Researcher: The target is a bacterial C4-type zinc ribbon domain-containing protein.

Its sequence is: MHPQLEILLQLQDLKSQRRELAEGTDESRVEVQEFHIDLQRALAELDQKIQEIEAELPENLRRRYQQIEGRGRAVVPVINGTCYGCFMSIPTAVVHEIQRNDAIRSCDHCGRILYGVG

The starting minibinder is: PKLAAFLVLRATRRYIGKEAVEKAIEFQDEYVKEGRSKKAFRKFRRKLLKEARKAPNSSAPDMIRRALSFFLFDQ

Predicted starting complex, target first:
Amino acid sequence: MHPQLEILLQLQDLKSQRRELAEGTDESRVEVQEFHIDLQRALAELDQKIQEIEAELPENLRRRYQQIEGRGRAVVPVINGTCYGCFMSIPTAVVHEIQRNDAIRSCDHCGRILYGVG
Amino acid sequence: PKLAAFLVLRATRRYIGKEAVEKAIEFQDEYVKEGRSKKAFRKFRRKLLKEARKAPNSSAPDMIRRALSFFLFDQ
Repeated sequence: MHPQLEILLQLQDLKSQRRELAEGTDESRVEVQEFHIDLQRALAELDQKIQEIEAELPENLRRRYQQIEGRGRAVVPVINGTCYGCFMSIPTAVVHEIQRNDAIRSCDHCGRILYGVG
Repeated sequence: PKLAAFLVLRATRRYIGKEAVEKAIEFQDEYVKEGRSKKAFRKFRRKLLKEARKAPNSSAPDMIRRALSFFLFDQ
């Protein structure tokens, strides 16, 4: 997998983890208690790791990710020829290119960053 | 070490299953008892990924791998 694509996926995962932990859903509260986590310290550590990972991205990719993130998930899979961000079909030849996971590729309809599964 | 451990246990619970959490805690305790060495980490990683490959959720190995990657920043 392209290194910048892997970093984008890690960044998205950490931000999702931080958001869920900060919102304090019932499942997250149970996990915090069961695993003996200091919530405020965990949020601070997540913020630090997010900043470290963001610094690994080129500025143009970081800005592009941030622009898309405001509208939902910025990095989404292509499944059965479909963008899982906007749910529009992607031409078969383009799907084959995305499945290689060797470059940063975007959906022509919604602009989200695409990756292949499988 | 507490954040990385939490993320691994959360991933285990959500992508492998609640039944695997006790095993993951045991594997993590072994890693700590072995001094958090590179060798101990490779053993911990190998054992936990073995459980992830048994899981019905085909995403489990990838999600466990991502959670484990955060141990490398636990200095």

Modeller: All structures and binding effects here are computed estimates that only experiments could confirm.

Researcher: With F6I+R10H, does the binder become less sticky toward the target?

Modeller: Yes, it is predicted to be far less sticky, so the start remains the working design. Binder Phe6 rests against target Leu21, Glu31, Phe35 and Ile37. Binder Arg10, also in helix 1, hydrogen-bonds to target Gln17 and Ser28 and forms a salt bridge with Glu31. The variant cannot be placed reliably, and this trial cannot divide the loss between the mutations.

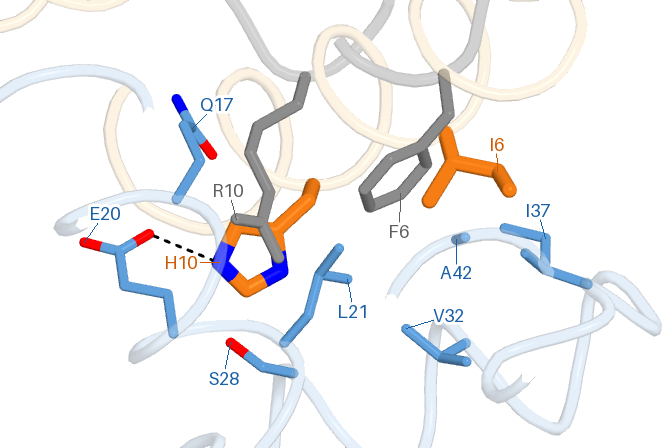
F6I+R10H, with old side chains in gray, new ones in orange, and target residues including Gln17, Leu21, Ser28 and Ile37 in blue. Here and below, any dashes link polar atoms that lie close in one sampled model; the text counts only contacts that most of the models share.

Researcher: Evaluate F73L: better binder, worse binder, or equivalent?

Modeller: About equivalent in the prediction, and it is not kept. In helix 4, binder Phe73 leans on target Lys49, whereas leucine only grazes Gln10, Lys49 and Ile53. The aromatic ring appears dispensable here.

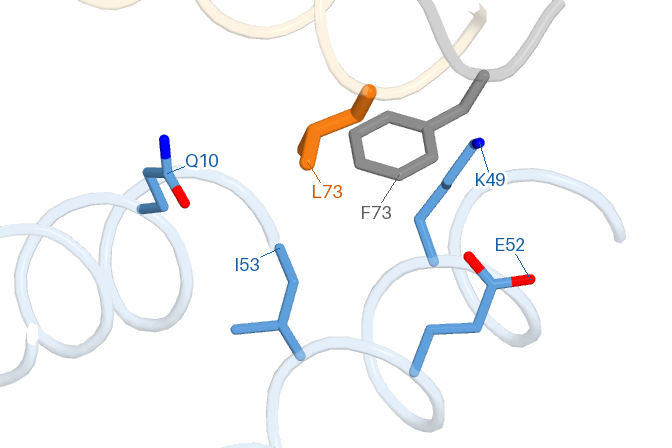
F73L beside target Gln10, Lys49, Glu52 and Ile53.

Researcher: Would one anticipate R10N to bind less well than the working design?

Modeller: Yes, much weaker binding is anticipated, so Arg10 stays. No dependable bound arrangement emerges. Asparagine can form hydrogen bonds, but it is short and neutral, so it probably cannot span target Gln17, Ser28 and Glu31 as the long, positive arginine does.

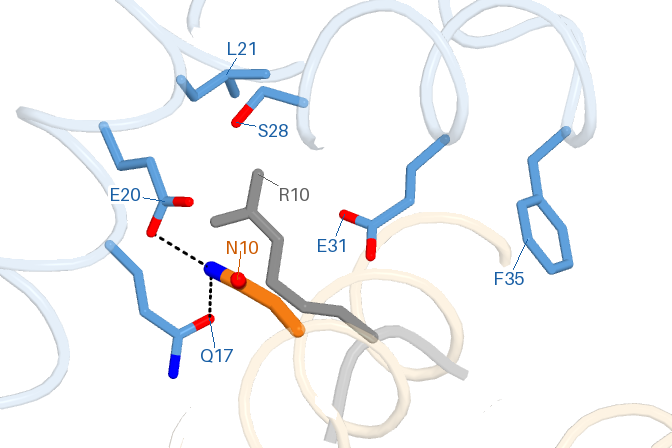
R10N among target Gln17, Glu20, Ser28 and Glu31.

Researcher: Does R14Y make the binder less sticky?

Modeller: Yes, far less sticky by the prediction, and it is dropped. Binder Arg14 in helix 1 forms salt bridges with target Glu20, Glu27 and Glu31. Where tyrosine would sit is uncertain, but losing a positive charge beside this acidic cluster is a likely cause.

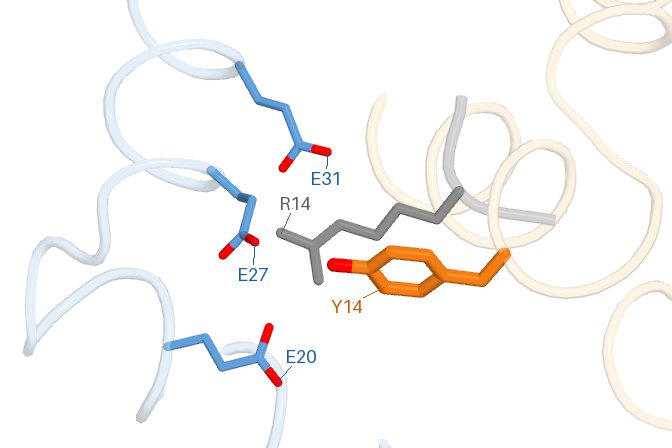
R14Y with target Glu20, Glu27 and Glu31.

Researcher: Is K2M+V21Y a better binder, a worse one, or equivalent?

Modeller: A worse binder as modelled, so neither mutation is kept. Binder Lys2, in the opening loop, has no lasting target contact, while Val21 in helix 2 touches target Phe35. Tyrosine might be too bulky there, but the variant has no trustworthy placement and neither change is isolated.

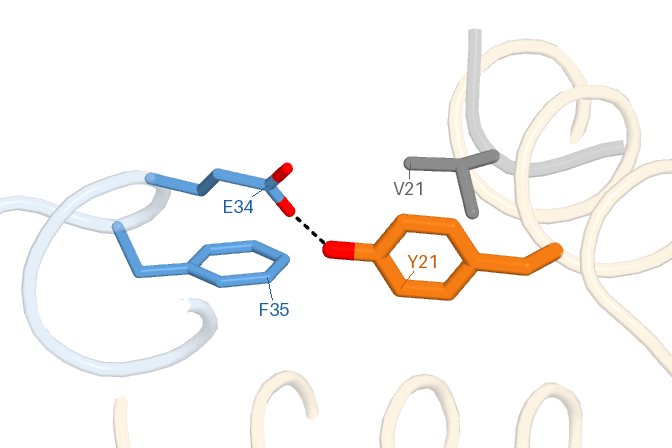
V21Y near target Glu34 and Phe35.

Researcher: Would one expect weaker binding from R10L+S69Y?

Modeller: Yes, far weaker binding is expected, and the pair is set aside. Binder Ser69 in helix 4 only brushes target Gln10, and the variant's contacts cannot be resolved. Leucine offers neither the charge nor the side-chain hydrogen bonds of binder Arg10, which could explain the loss, although the tyrosine may contribute.

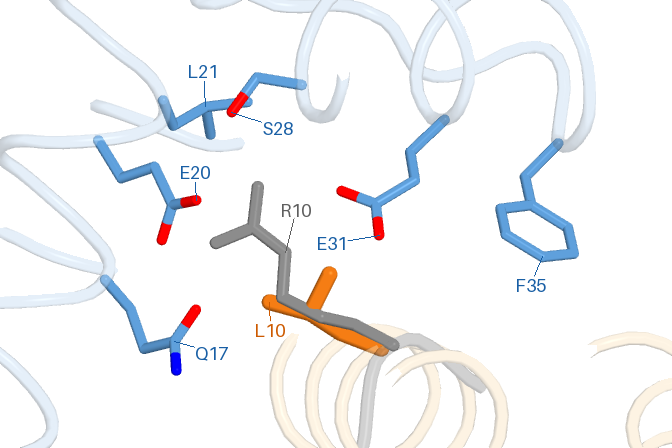
R10L with target Gln17, Leu21, Ser28 and Glu31.

Researcher: With P1M, does the binder become less sticky?

Modeller: No, it is predicted to become stickier, and P1M enters the working design. Binder Pro1 has no steady partner, whereas methionine reaches from the loop to target Phe35. Its flexible, nonpolar chain plausibly helps cover that ring. Elsewhere, binder Ser69 gains a hydrogen bond to target Gln10, while binder Leu7 leaves target Gln17.

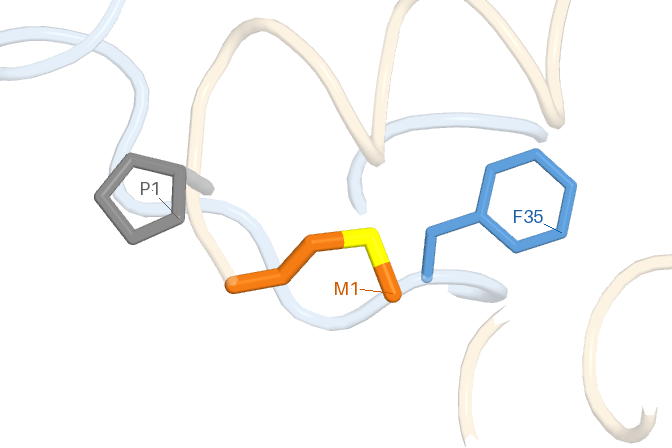
P1M beside target Phe35, with the old binder overlaid on the new pose.

Researcher: Evaluate R10H+R66A: better, worse, or equivalent?

Modeller: A much worse binder in the prediction, so both arginines stay. In the working design, binder Arg10 engages target Gln17, Leu21, Ser28 and Glu31, and binder Arg66 in helix 4 lies against target Asp13. The variant cannot be positioned with confidence. Both mutations remove positive charge near acidic residues, so either could hurt.

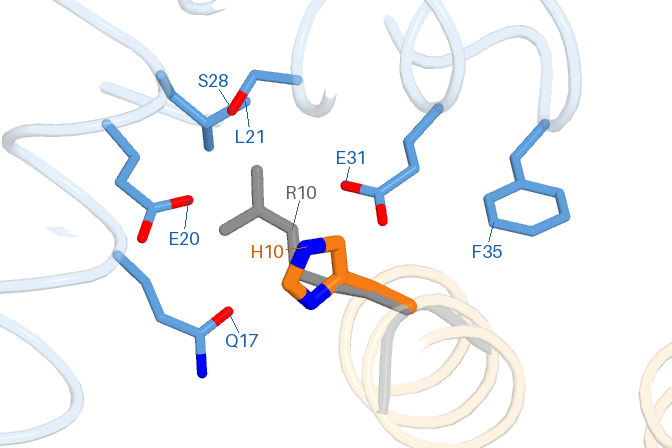
R10H overlaid on the earlier design's pose, with target Gln17, Leu21, Ser28 and Glu31.

Researcher: Would one anticipate F70D to bind less well?

Modeller: No, comparable binding is anticipated, and the working design is unchanged. Like Phe70, the aspartate in binder helix 4 touches target Leu14, but it brings a negative charge close to target Asp13, which loses its contact with binder Arg66. Gains elsewhere may compensate: binder Asp62 hydrogen-bonds to target Tyr115, and binder Leu7 and Phe73 meet target Gln17 and Gln10, respectively.

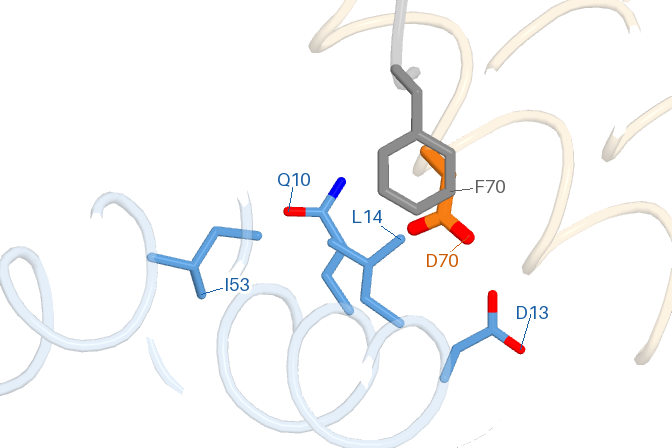
F70D with target Gln10, Asp13, Leu14 and Ile53.

Researcher: Is the binder less sticky with R66F?

Modeller: Yes, less sticky as computed, so Arg66 stays. The arginine lies against target Asp13, while phenylalanine meets Gln10 instead. Binder Met63 picks up target Asp13 and binder Phe70 reaches target Lys49, but binder Arg10 loses its packing against target Glu31. A positive side chain probably suits the area around Asp13 better than a nonpolar ring.

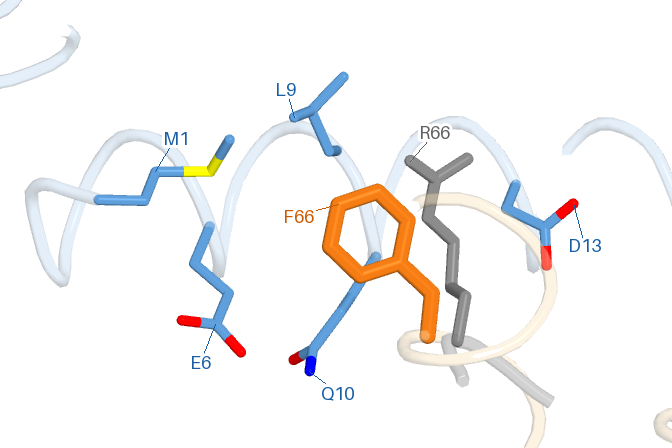
R66F near target Glu6, Leu9, Gln10 and Asp13.

Researcher: How does L3F+F70L compare: better, worse, or equivalent?

Modeller: Predicted binding is worse, and the pair is not kept. Binder Leu3 in helix 1 sits against target Glu45, Leu46 and Lys49. Phenylalanine trades Lys49 for Ala42 and adds a backbone hydrogen bond to Glu45. Binder position 70 still touches target Leu14. However, binder Met1, Arg10 and Arg66 lose contact with target Phe35, Leu21 and Asp13, respectively. That suggests a shifted fit, which cannot be assigned to either mutation from this trial.

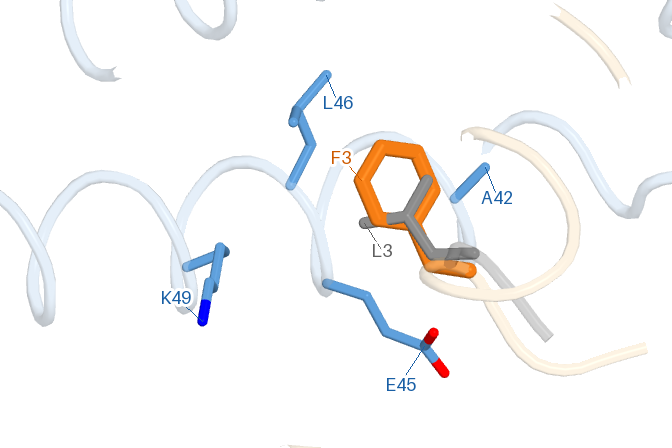
L3F with target Ala42, Glu45, Leu46 and Lys49.

Researcher: Should one expect M1W to weaken binding?

Modeller: Yes, weaker binding is expected, so Met1 stays. Tryptophan loses methionine's contact with target Phe35 and finds no stable replacement. Binder Leu7 and Arg13 gain contacts, but binder Phe6, Arg10 and Ser69 give some up. The rigid, bulky ring seems less able than methionine to settle beside Phe35.

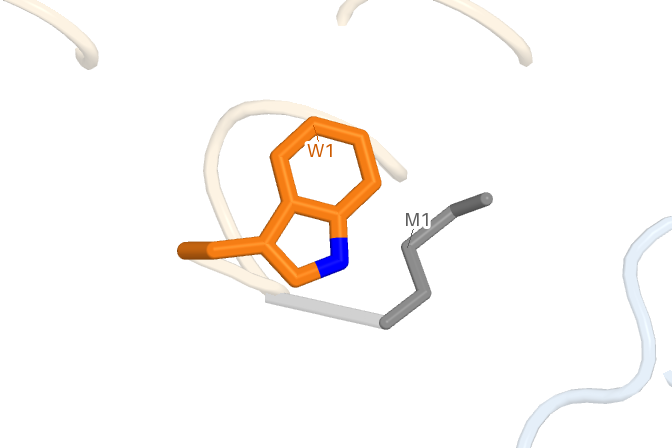
M1W, with the old binder overlaid on the new pose and no target residue near enough to draw.

Researcher: Does L3T leave the binder less sticky?

Modeller: Yes, it is modelled as less sticky, and Leu3 is retained. Threonine still touches target Glu45 and Leu46 and adds hydrogen bonds to Glu45, but no longer reaches Lys49. Binder Met1 gains target Ile37, while binder Arg10 loses target Leu21 and binder Ser69 loses its bond to target Gln10. The added hydrogen bonds apparently do not make up for leucine's nonpolar fit.

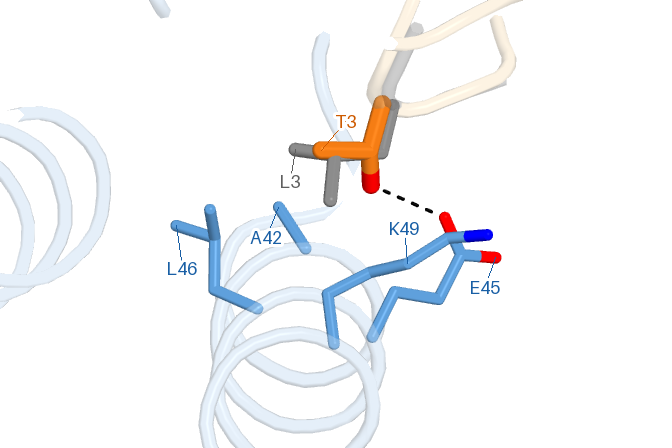
L3T beside target Ala42, Glu45, Leu46 and Lys49.

Researcher: Evaluate D74A: better binder, worse binder, or equivalent?

Modeller: A better binder by the prediction, so D74A joins P1M in the working design. Binder Asp74 in helix 4 forms a salt bridge with target Lys49, which alanine hardly reaches. Binder Phe70 now meets that lysine and binder Leu7 regains target Gln17, though binder Ser69 loses its bond to target Gln10. The contacts do not clearly explain the gain. Perhaps the salt bridge fails to repay the cost of stripping water from aspartate.

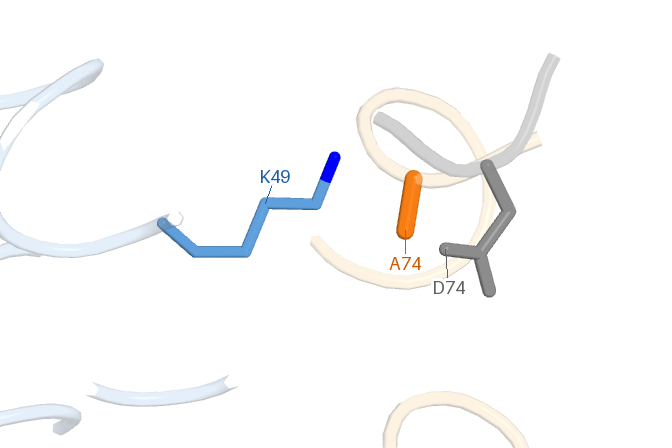
D74A beside target Lys49.

Researcher: Would one anticipate F70M+A74D to bind less well than the working design?

Modeller: Yes, weaker binding is anticipated, and neither is adopted. Methionine keeps phenylalanine's contacts with target Leu14 and Lys49. Aspartate restores the salt bridge to Lys49, and binder Phe73 adds a backbone hydrogen bond to it. Since A74D undoes the preceding gain, it is the likelier cause, though methionine's own effect is unknown.

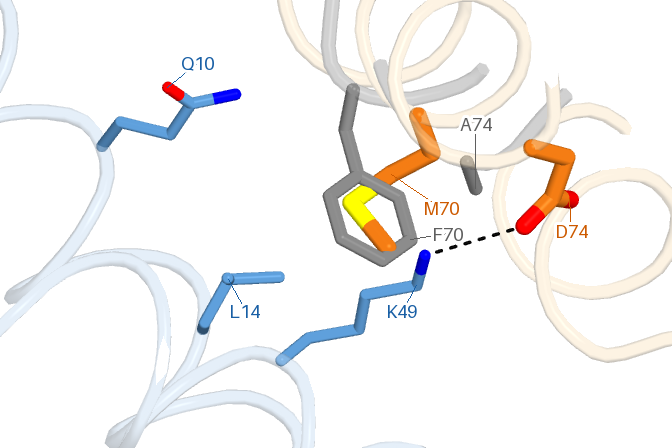
F70M+A74D with target Gln10, Leu14 and Lys49.

Researcher: With F70L alone, does the binder become less sticky?

Modeller: No, it is computed to be stickier, and F70L is carried forward. Leucine keeps target Leu14 and exchanges Lys49 for Gln10 and Asp13. Along the same helix, binder Asp62 hydrogen-bonds to target Tyr115 and touches Val117, and binder Ser69 hydrogen-bonds to target Glu6. Leucine may let helix 4 seat better. This also points to L3F as the trouble in L3F+F70L, although that variant still carried Asp74.

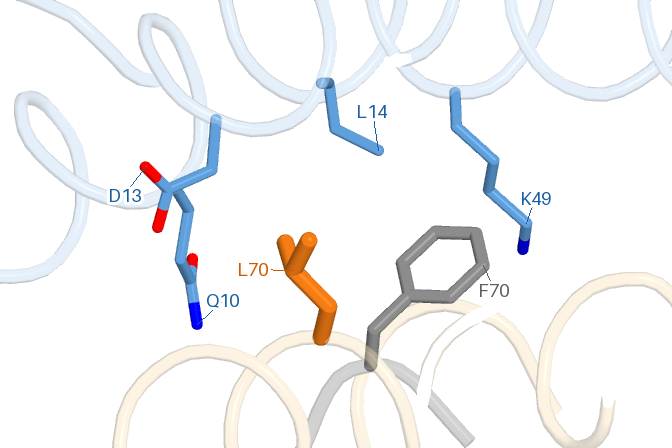
F70L among target Gln10, Asp13, Leu14 and Lys49.

Researcher: Is R10H on its own better, worse, or equivalent?

Modeller: Far worse in predicted binding, so Arg10 stays. Histidine hydrogen-bonds to target Gln17 and Glu31, but lacks arginine's salt bridge to Glu31, bond to Ser28 and contact with Leu21. Binder Met1 also loses a backbone hydrogen bond with target His36, and binder Arg13 and Arg14 lose some packing. Histidine is shorter and mostly neutral, so, as with asparagine, reach and charge seem to be what is missing.

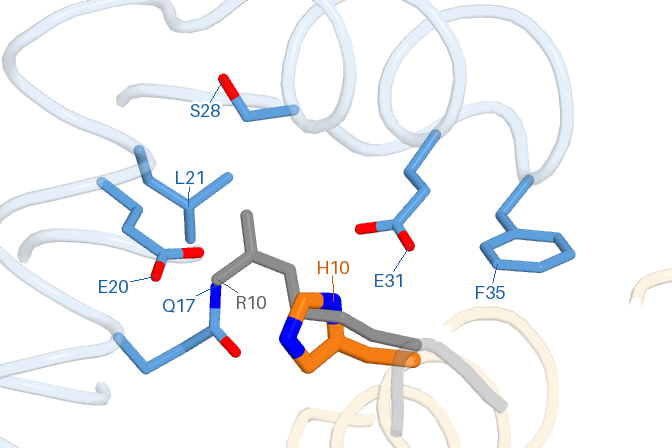
R10H among target Gln17, Leu21, Ser28 and Glu31.

Researcher: Would one expect L9W+L70V to bind less well?

Modeller: Yes, much weaker binding is expected, and both leucines stay. Binder Leu9 in helix 1 touches target Phe35, and tryptophan extends to Glu31 and Glu34 as well. Valine keeps target Asp13 and Leu14 but loses Gln10. Despite gains elsewhere, including a salt bridge from binder Arg65 to target Asp13, binder Arg10 loses target Ser28 and Leu21, and binder Met1 loses its bond with target His36. Tryptophan may displace helix 1, or valine may fit poorly; the trial cannot separate them.

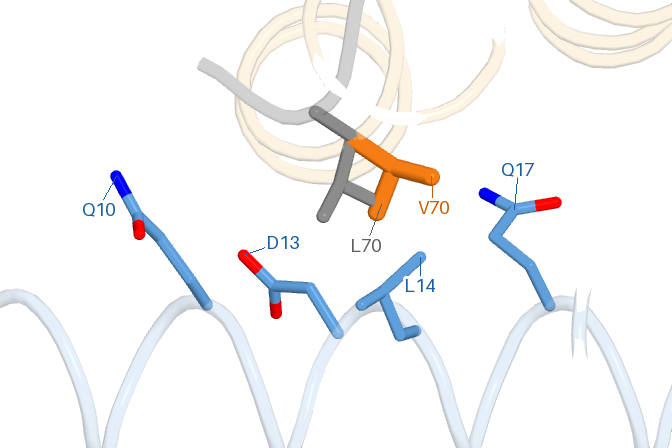
L70V with target Gln10, Asp13, Leu14 and Gln17.

Researcher: Does F73L+A74F make the binder less sticky?

Modeller: No, it is predicted to be stickier, and both enter the working design. Binder Leu73 keeps target Lys49 and Ile53, including the backbone hydrogen bond to Lys49, and swaps Leu14 for Gln10. Binder Phe74 lies against target Leu14 and Lys49, where alanine only skimmed the lysine. Binder Arg66 gains contact with target Asp13, while binder Arg10 and Arg13 lose some packing. F73L alone made little difference earlier, which hints that the new ring matters, but that was a different background, so the credit goes to the pair.

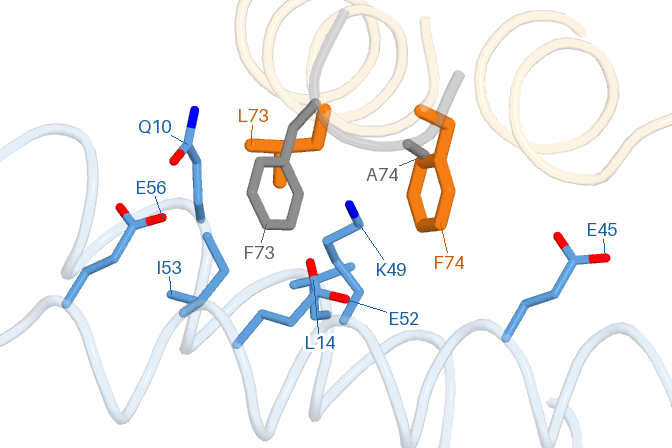
F73L+A74F with target Gln10, Leu14, Lys49 and Ile53.

Researcher: Which design is best overall?

Modeller: The one carrying P1M+F70L+F73L+A74F. It is predicted to bind far better than the start, and its interface is modelled with confidence.

Its sequence is: MKLAAFLVLRATRRYIGKEAVEKAIEFQDEYVKEGRSKKAFRKFRRKLLKEARKAPNSSAPDMIRRALSLFLLFQ

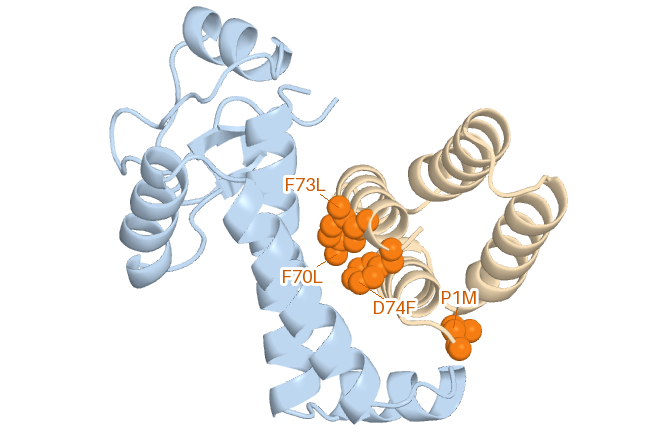
The whole final complex, with the target in pale blue, the binder in pale orange and side chains that differ from the start as orange spheres.

Researcher: What does this target want from a binder?

Modeller: The predictions favor long, positive side chains on helix 1, facing target Glu20, Glu27, Glu31 and Glu34. Binder Arg10, which also hydrogen-bonds to target Gln17 and Ser28, has the strongest support, followed by Arg14. Binder Arg13 joins this network but is never varied. Nearby, binder Met1, Phe6, Leu9 and Val21 give target Phe35 a nonpolar surround, and binder Leu3 fits against target Glu45 and Leu46.

On helix 4, they favor binder Arg66 beside target Asp13, with nonpolar Leu70, Leu73 and Phe74 covering the surface formed by target Gln10, Leu14, Lys49 and Ile53. Binder position 70 tolerates even aspartate, though leucine fares best.

They argue against neutral replacements at binder positions 10, 14 and 66, tryptophan at 1, threonine at 3 and aspartate at 74. Large aromatics at 3, 9 and 21 are also suspect, though seen only in paired mutations. An added hydrogen bond or salt bridge does not guarantee better predicted binding, so each should be weighed against the fit of the whole interface.